# Fitting an antibody to a mixed polar and hydrophobic helix

A helix that carries hydrophobic side chains right beside arginines poses an awkward problem: a binder has to cover the greasy surface without burying charge that has no partner. Here the helix belongs to a BD-FAE-like domain-containing protein from Enterococcus, and the binder is an antibody Fv. All structures and effects on binding are computed, not measured, and may be mistaken.

Target sequence: MKILPITMEDTQNKLTVHAMGYVMDTIPEIDPNRRRPAIIICPGGGYHRLSPRESEPVAIQMLALGYQAFILQYSVDAESFYPKQLFQLAHLIRYVRQHAMEFTVDPEKIVVAGFSAVGHLT

Starting design: VH: QVQLVQSGAEVKKPGASVKVSCKASGYTNKYYAFEWVRQAPRQGLEWMGEIYPVLNVPRLNQKFKDRVTMTRDTSTSTVYMELSSLRSEDTAVYYCAREKDRFGGLYWGQGTLVTVSS VL: DIVMTQTPLSLSVTPGQPASISCRSSQSLVDSNGNSFLYWYLHKPGQPPQLLIYEASNALSGVPDRFSGSGSGTDFTLKISRVEAEDVGVYYCMQDTPSRITFGGGTKVEIK

Folding the sequences together gives this model.
């Protein structure tokens, strides 16, 4: 298992994307071709702040269920809500897909959880 | 196989608007970004912006932000780019593209020629 | 914005000879994990652009092995070890960082 800090800068929208990846390694002797679904966790479901300590147990549970897990850690400035949180989420989705080989992720199986904190996407 | 089918060529006058459609098929995950890129005659490729249709999150090139609108219709799996206040320099082939599943990069539509002339 | 400067603007190459195309970015394209957000495309008339190289140095499956990419940070190179008639077109580098996508100005490759 690897715990990977992810940082991206979006200078056009004046925002920084922070995320933490929880990635299980491939075991070549068992299944060298295994690719896992990815889940992007947007903690806060009604909260505007994110703590890694509050989100990490959820990520570890998703690893046990066979996902690679990514926790979105958005900025807490006055502009960290809609639509900036949606831009941060979009950037993380794209990053995970772009690096699916490194993360041993199936890029066709990306899901998002805890989405209510970023607006009305239902 | 991913397929992106764009609307047909258009001829417009200066000051008019154009709306190009891009219908997508051949995949099931809903979290893909769509890009709009244009190429004017004898010029290079120019990124205009992107949209995540399921999130309805457009991100626009600052050069075009006052003239371009990117929208979607999830029921038909179609994204749209509308460029207003057309000028002769907006004559170009307009491409939609979707982010690739693997290794990054883009899957491209066939292109739509927009000609702006008096 | 990240400016992509591509040289030369054109190449006229004898078949079977090598070609080299340079792309320089105004800012580093390396992320916190050491990956480069740089891509090479071939654009042939009447066709959409075709991806050749992803993340600076990785050839896409089905791309002939005569194509190779190298570089990191701000300086990147596409090499064609032996140019063939099917390689004619305009080559573009592209960067895909969170700021926004930008392209190099293009390099037209022709056969003598």
């Amino acid at each position: 298992m690897k715990i990977l800090p992810i940082t991206m800068e979006d200078t056009q929208n004046k925002l920084t994307v922070h995320a933490m990846g929880y990635v299980m390694d491939t075991i070549p002797e068992i299944d060298p071709n295994r690719r896992r679904p990815a889940i992007i966790i947007c903690p806060g479901g009604g909260y505007h702040r994110l703590s890694p300590r509050e989100s990490e147990p959820v990520a570890i549970q998703m690893l046990a269920l066979g996902y690679q897990a990514f926790i979105l850690q958005y900025s807490v400035d006055a502009e960290s809500f809609y639509p900036k949180q949606l831009f941060q989420l979009a950037h993380l989705i794209r990053y995970v897909r772009q690096h699916a080989m490194e993360f041993t992720v199936d890029p066709e199986k990306i899901v998002v959880a805890g989405f209510s904190a970023v607006g009305h996407l239902t | 196989q991913v397929q992106l089918v764009q609307s047909g060529a258009e001829v417009k006058k200066p000051g008019a608007s154009v709306k190009v459609s891009c219908k997508a098929s051949g995949y099931t995950n809903k979290y893909y970004a769509f890009e709009w890129v244009r190429q004017a005659p004898r010029q290079g490729l120019e990124w205009m912006g992107e949209i995540y249709p399921v999130l309805n999150v457009p991100r626009l090139n600052q050069k075009f932000k006052d003239r371009v609108t990117m929208t979607r219709d999830t029921s038909t799996s179609t994204v749209y780019m509308e460029l207003s206040s057309l000028r002769s320099e907006d004559t170009a082939v307009y491409y939609c593209a979707r982010e690739k599943d693997r290794f990054g990069g883009l899957y491209w539509g066939q292109g739509t020629l927009v000609t702006v002339s008096s | 914005d990240i400016v992509m400067t591509q040289t030369p603007l054109s190449l006229s190459v004898t078949p079977g000879q090598p070609a080299s195309i340079s792309c320089r970015s105004s800012q580093s394209l390396v992320d916190s994990n050491g990956n480069s957000f740089l891509y090479w495309y071939l654009h042939k008339p009447g066709q959409p652009p075709q991806l050749l190289i992803y993340e600076a140095s990785n050839a896409l499956s089905g791309v002939p092995d005569r194509f190779s990419g190298s570089g990191s940070g701000t300086d990147f190179t596409l090499k064609i070890s032996r140019v063939e008639a099917e390689d004619v077109g305009v080559y573009y580098c592209m960067q895909d960082t969170p700021s926004r996508i930008t392209f190099g100005g293009g390099t037209k490759v022709e056969i003598k």

Numbering is sequential along each chain. Antibody residues are marked VH or VL, and unmarked residues are the target's.

## VL Y39->F and D96->Y

VL Y39 grazes Q98, while VL D96 hydrogen-bonds to Q98 and forms a salt bridge with R94. Predicted binding is essentially unchanged, so the starting design stays. VL F39 makes no lasting contact, and VL Y96 lies against R94, where packing may offset the lost charge pair.

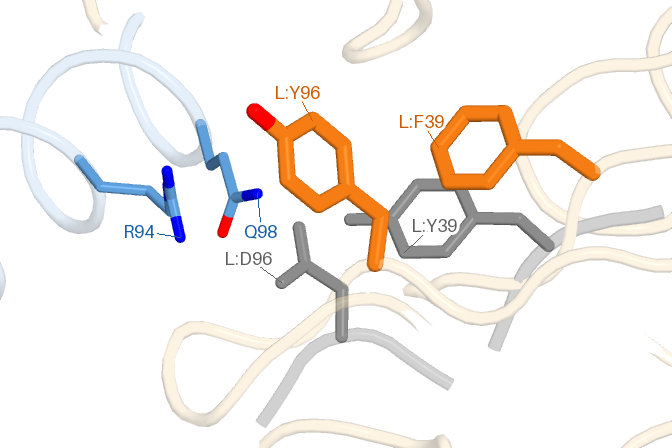
VL D96->Y and Y39->F near R94 and Q98, with old side chains gray, new ones orange and target residues blue. Each close-up shows one of several predicted models, with close polar atoms joined by dashes; only those that persist from model to model count as bonds in the text.

## VH N29->F, Y32->H and R102->F

VH N29 hydrogen-bonds to R97 and the backbone of E108 and I110, VH Y32 rests on R97, and VH R102 brushes P107 and E108. The mutant ranks far lower, with no reliable binding geometry. Phenylalanine cannot replace the asparagine's hydrogen bonds, which is one possible cause.

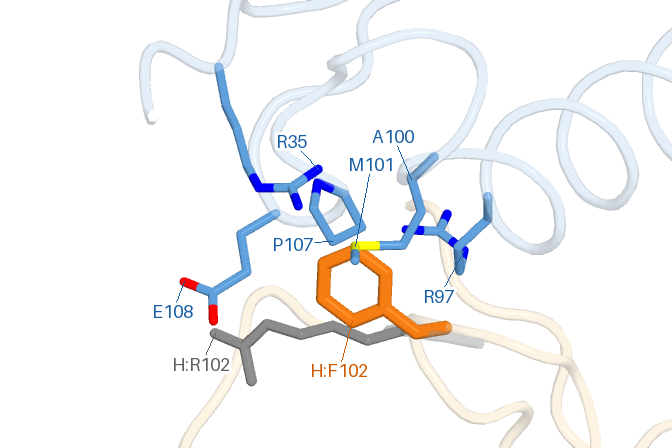
VH R102->F with R97, P107 and E108.

## VH L55->N, R59->K, R102->Y and G104->L

VH L55 covers L89 and A90, and VH R59 meets H91. VH R102 only skims P107 and E108, as VH G104 does Q98. Predicted binding is greatly reduced, and the antibody's placement becomes uncertain. An amide on the hydrophobic patch could be costly, though any of the changes may contribute.

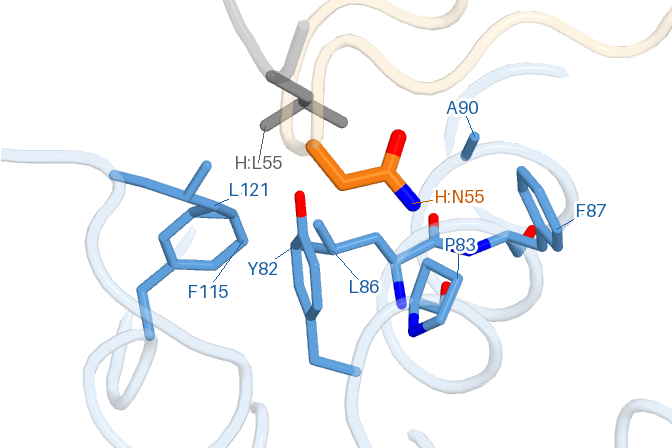
VH L55->N, overlaid on the earlier pose, with L86, A90 and L121.

## VL D31->Y and P98->L

VL D31 lightly touches Y95 and H99, and VL P98 sits against M8 and H91. This pair is inferior by the score. Both new side chains pack against those same neighbors, but hydrogen bonds to R97, Q12 and E102 disappear elsewhere, perhaps because the added bulk shifts the fit.

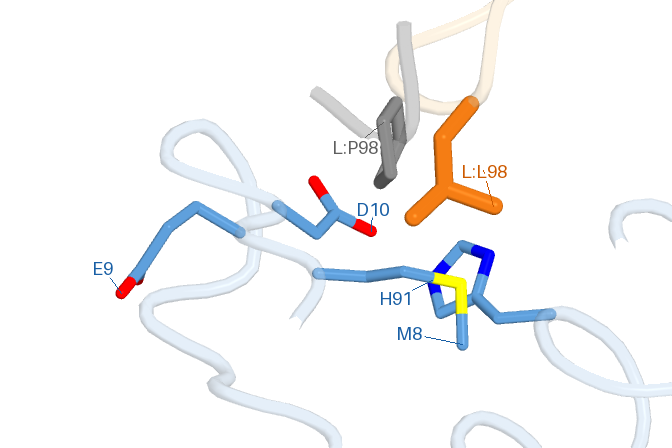
VL P98->L with M8, D10 and H91.

## VH E99->Y and D101->F

VH E99 forms salt bridges with R94 and R97, while VH D101 lies against P107 and the like-charged E108. The changes are predicted to destabilize the complex. VH Y99 keeps only packing with R97, VH F101 makes glancing contacts, and CDR-H1 loses its hydrogen bonds to R97. Giving up the salt bridges probably outweighs any relief of repulsion.

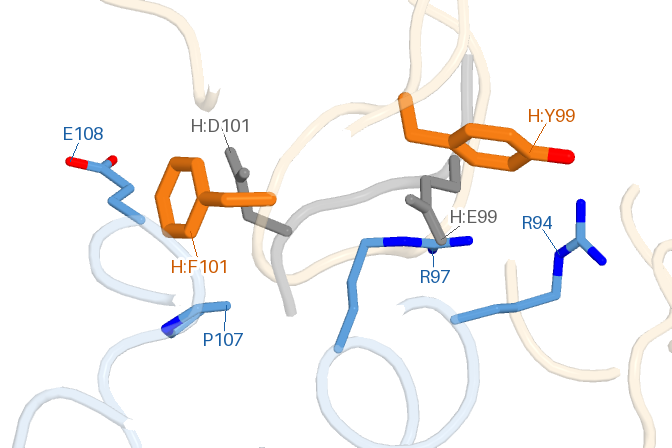
VH E99->Y and D101->F with R94, R97, P107 and E108.

## VL D96->L and P98->L

VL D96 engages R94 and Q98, and VL P98 touches M8 and H91. The mutant ranks lower. VL L96 has a backbone hydrogen bond to Q98 but no salt bridge, and VL L98 adds contact with R94. Both mutants lacking this proline fall behind, so its rigid ring may help shape CDR-L3.

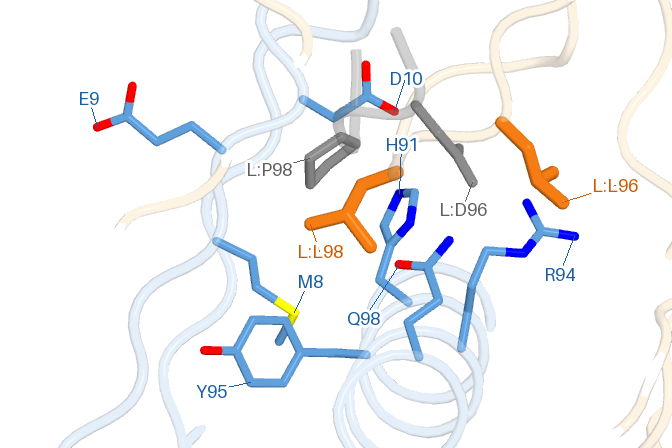
VL D96->L and P98->L with M8, H91, R94 and Q98.

## VH Y52->N and R59->Y; VL N35->H and D96->R

VH Y52 covers A90 and I93, VH R59 touches H91, VL N35 hydrogen-bonds to H99 and E102, and VL D96 pairs with R94. By the score, the result is far inferior. There is no dependable structure to inspect, but removing the ring over A90 and pointing an arginine toward R94 are both plausible liabilities.

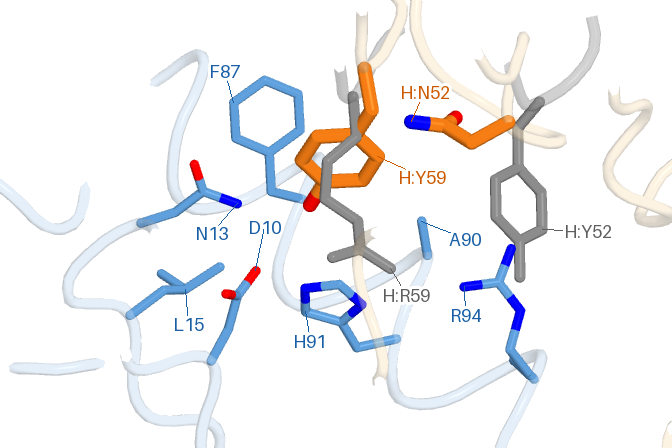
VH Y52->N and R59->Y with F87, A90, H91 and R94.

## VH E35->K and V57->I; VL R100->Y

VH E35 forms a salt bridge with R94, VH V57 contacts L86 and F87, and VL R100 grazes Q12. Predicted binding is sharply reduced, and no clear docking emerges. The charge reversal beside R94 is the likeliest cause, although it is not tested alone.

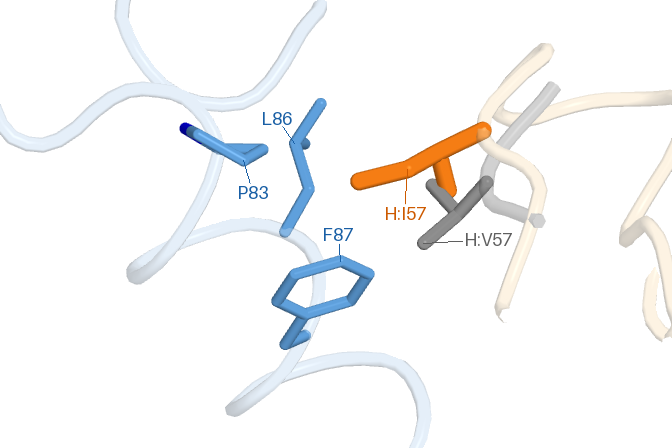
VH V57->I with P83, L86 and F87.

## VH Y52->F and V57->L

VH Y52 lies over A90 and I93 and hydrogen-bonds to the A90 backbone, while VH V57 meets L86 and F87. Predicted binding is improved, and this becomes the best design so far. Both positions keep their packing partners, though that hydrogen bond and the salt bridge from VH E99 to R94 are lost. Leucine may fill the hydrophobic patch better, but the contacts alone do not explain the gain.

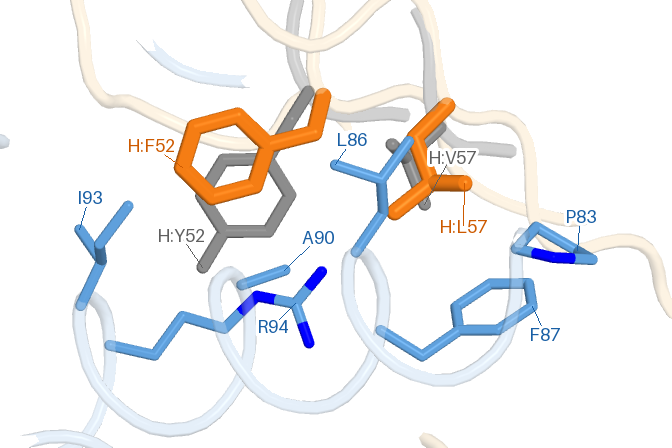
VH Y52->F and V57->L with L86, F87, A90 and I93.

## VH V54->M and D101->Y; VL N33->H and E55->L

VH D101 adjoins P107 and E108, and VL N33 now hydrogen-bonds to E102. VH V54 just reaches L121, and VL E55 just reaches Q98. The mutant ranks far below the best design so far. Yet VH M54 finds T122, VH Y101 meets R97 and P107, and VL H33 bonds to Y95, with only VL L55 out of contact. Nothing here accounts for so large a drop.

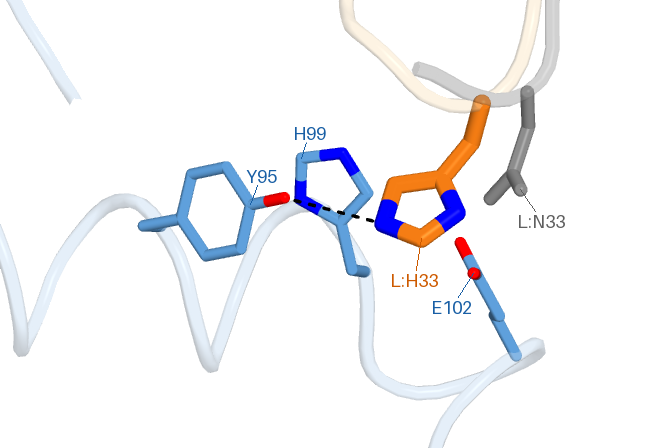
VL N33->H with Y95, H99 and E102.

## VH L57->V and D101->A

VH L57 covers L86 and F87, and VH D101 touches P107 and E108. Predicted binding is reduced. VH V57 keeps the same partners and VH A101 rests on E108, while VH L55 loses L121. Since alanine removes a repulsion, the shorter valine seems the likelier source of the loss.

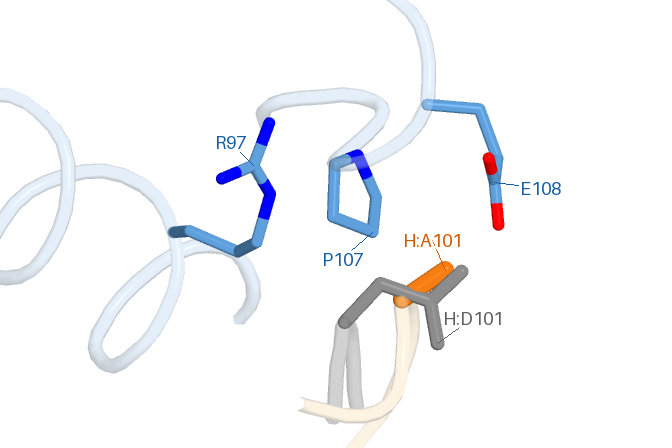
VH D101->A with R97, P107 and E108.

## VH V54->N; VL N33->M

VH V54 skims L121, and VL N33 hydrogen-bonds to E102. The mutant ranks about level and is not kept. VH N54 has no persistent contact, while VL M33 spreads over H99, E102 and F103, apparently an even trade of a hydrogen bond for packing.

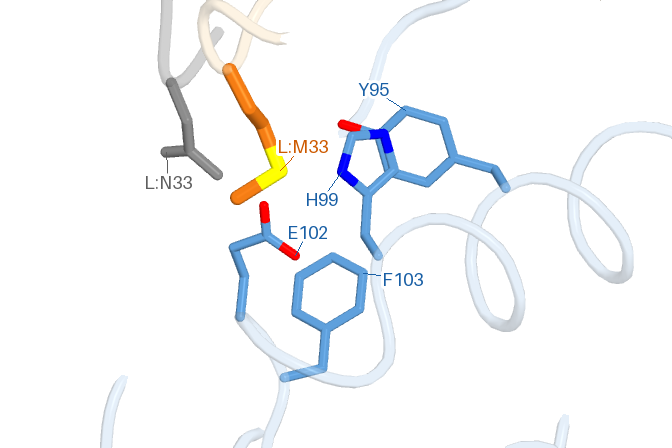
VL N33->M with H99, E102 and F103.

## VH Y32->F and F52->W; VL R100->S

VH Y32 leans on R97, VH F52 covers A90 and I93, and VL R100 brushes Q12. The combination is superior by the score and is carried forward. VH W52 extends to R94 and VH F32 to E108, while VL S100 stays clear of the target. Salt bridges form from VH E99 to R94 and from VH R98 to E108. The broad indole may cover the helix better, but its share is not isolated.

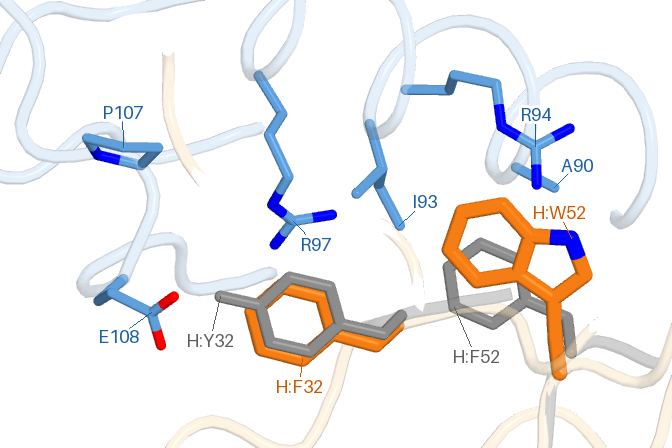
VH F52->W and Y32->F with A90, I93, R94, R97 and E108.

## VH Y31->F and A33->Q; VL S32->Q and F37->S

VH Y31 nestles against I93, V111 and V112, and VL F37 against Q98 and H99. VH A33 and VL S32 make marginal contact with R94 and T7, respectively. These changes are predicted to destabilize the complex severely. The antibody docks differently, with VH F31 among I39, M62, Y67 and V111, and VL Q32 bonded to the backbone of H48 and L50. Crowding near R94 or lost aromatic packing may disfavor the original arrangement.

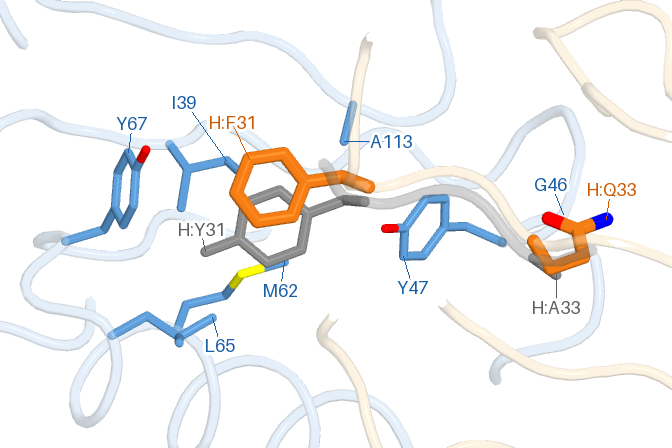
VH Y31->F and A33->Q, with the earlier binder superimposed on the mutant, near I39, G46, M62 and Y67.

## VH W52->Y and L57->V

VH W52 spans A90, I93 and R94, and VH L57 lies on L86 and F87. With the starting residues restored, the design ranks lower. VH Y52 no longer packs against R94, while VH V57 keeps both partners. This supports the idea that tryptophan and leucine together cover the helix more fully.

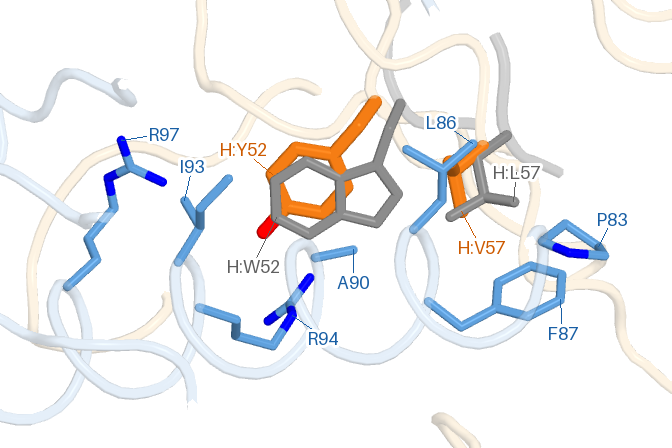
VH W52->Y and L57->V with L86, F87, A90, I93 and R94.

## VH D101->A; VL N35->K, A59->R and D96->F

VH D101 now only grazes P107 and E108. VL N35 hydrogen-bonds to H99 and VL D96 to Q98, while VL A59 has no regular partner. The changes are predicted to stabilize the complex, and all are kept. VH A101 settles against P107 and E108, VL K35 forms a salt bridge with E102, and VL F96 lies along R94. VL R59 stays out of contact. Better charge matching at both glutamates probably helps, though no single change can take the credit.

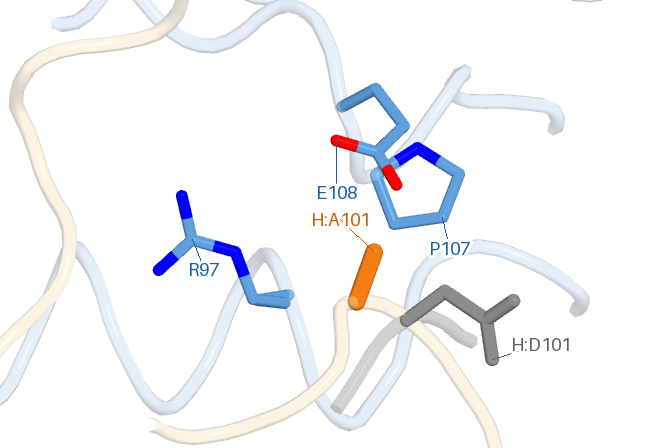
VH D101->A beside R97, P107 and E108.

## VH L57->W; VL Y39->W, F96->E and S99->F

VH L57 contacts L86 and F87, VL Y39 skims Q98, VL F96 rests on R94, and VL S99 meets D10 and H91. The mutant is inferior by the score. VH W57 adds P83 and VL F99 adds M8 and E9, but VL W39 finds no partner, and VL E96 gives up the R94 packing without gaining a salt bridge. That loss, with VH Y31 slipping off I93, may outweigh the new contacts.

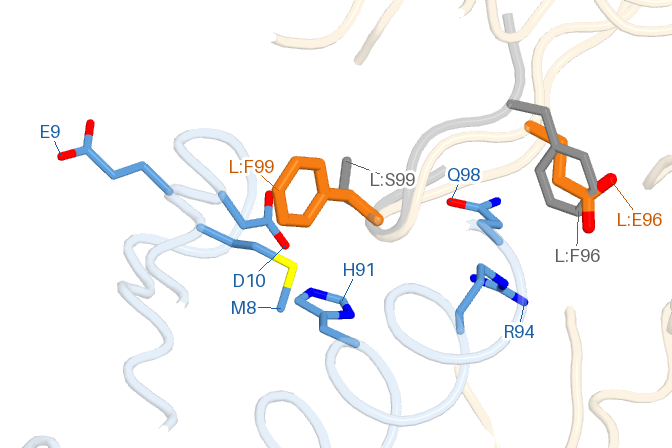
VL S99->F and F96->E with M8, D10, H91, R94 and Q98.

## What the target wants from a binder

The best design overall is the mutant that introduces VL K35 and VL F96, and it ranks far higher than the start. In total it carries VH Y32->F, Y52->W, V57->L and D101->A, with VL N35->K, A59->R, D96->F and R100->S.

Final design: VH: QVQLVQSGAEVKKPGASVKVSCKASGYTNKYFAFEWVRQAPRQGLEWMGEIWPVLNLPRLNQKFKDRVTMTRDTSTSTVYMELSSLRSEDTAVYYCAREKARFGGLYWGQGTLVTVSS VL: DIVMTQTPLSLSVTPGQPASISCRSSQSLVDSNGKSFLYWYLHKPGQPPQLLIYEASNRLSGVPDRFSGSGSGTDFTLKISRVEAEDVGVYYCMQFTPSSITFGGGTKVEIK

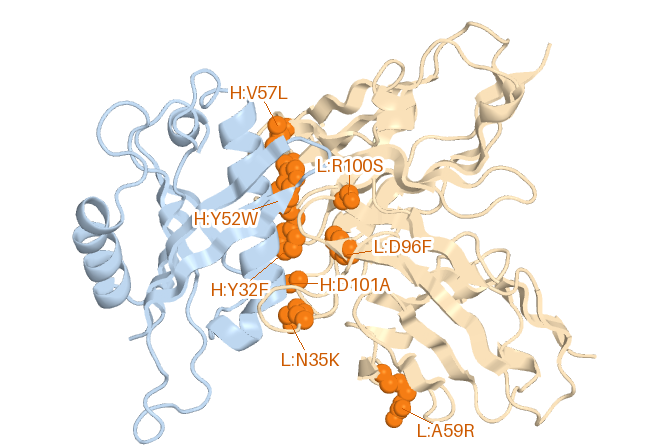
The final complex, with the target pale blue, the binder pale orange and side chains that differ from the start as orange spheres.

The predictions favor well-fitted hydrophobic cover along the helix: leucines at VH 55 and VH 57 over L86, F87, L89 and A90, tryptophan at VH 52 across A90, I93 and R94, and VH Y31 against I93, V111 and V112. They also favor acids around R94, supplied by VH E35, VH E50 and VH E99. With those in place, VL 96 can be aromatic.

Toward the edges, the favored design has a small neutral residue at VH 101 beside E108, a lysine at VL 35 facing E102, and a ring at VL 37 over Q98 and H99. It retains VH N29 for hydrogen bonding and VL P98 against M8 and H91.

Because the changes come in groups, these preferences remain inferences. The predictions argue against new positive charge near R94, polar replacements on the hydrophobic patch, and large rings at VH 101. Extra bulk often adds contacts here without improving predicted binding.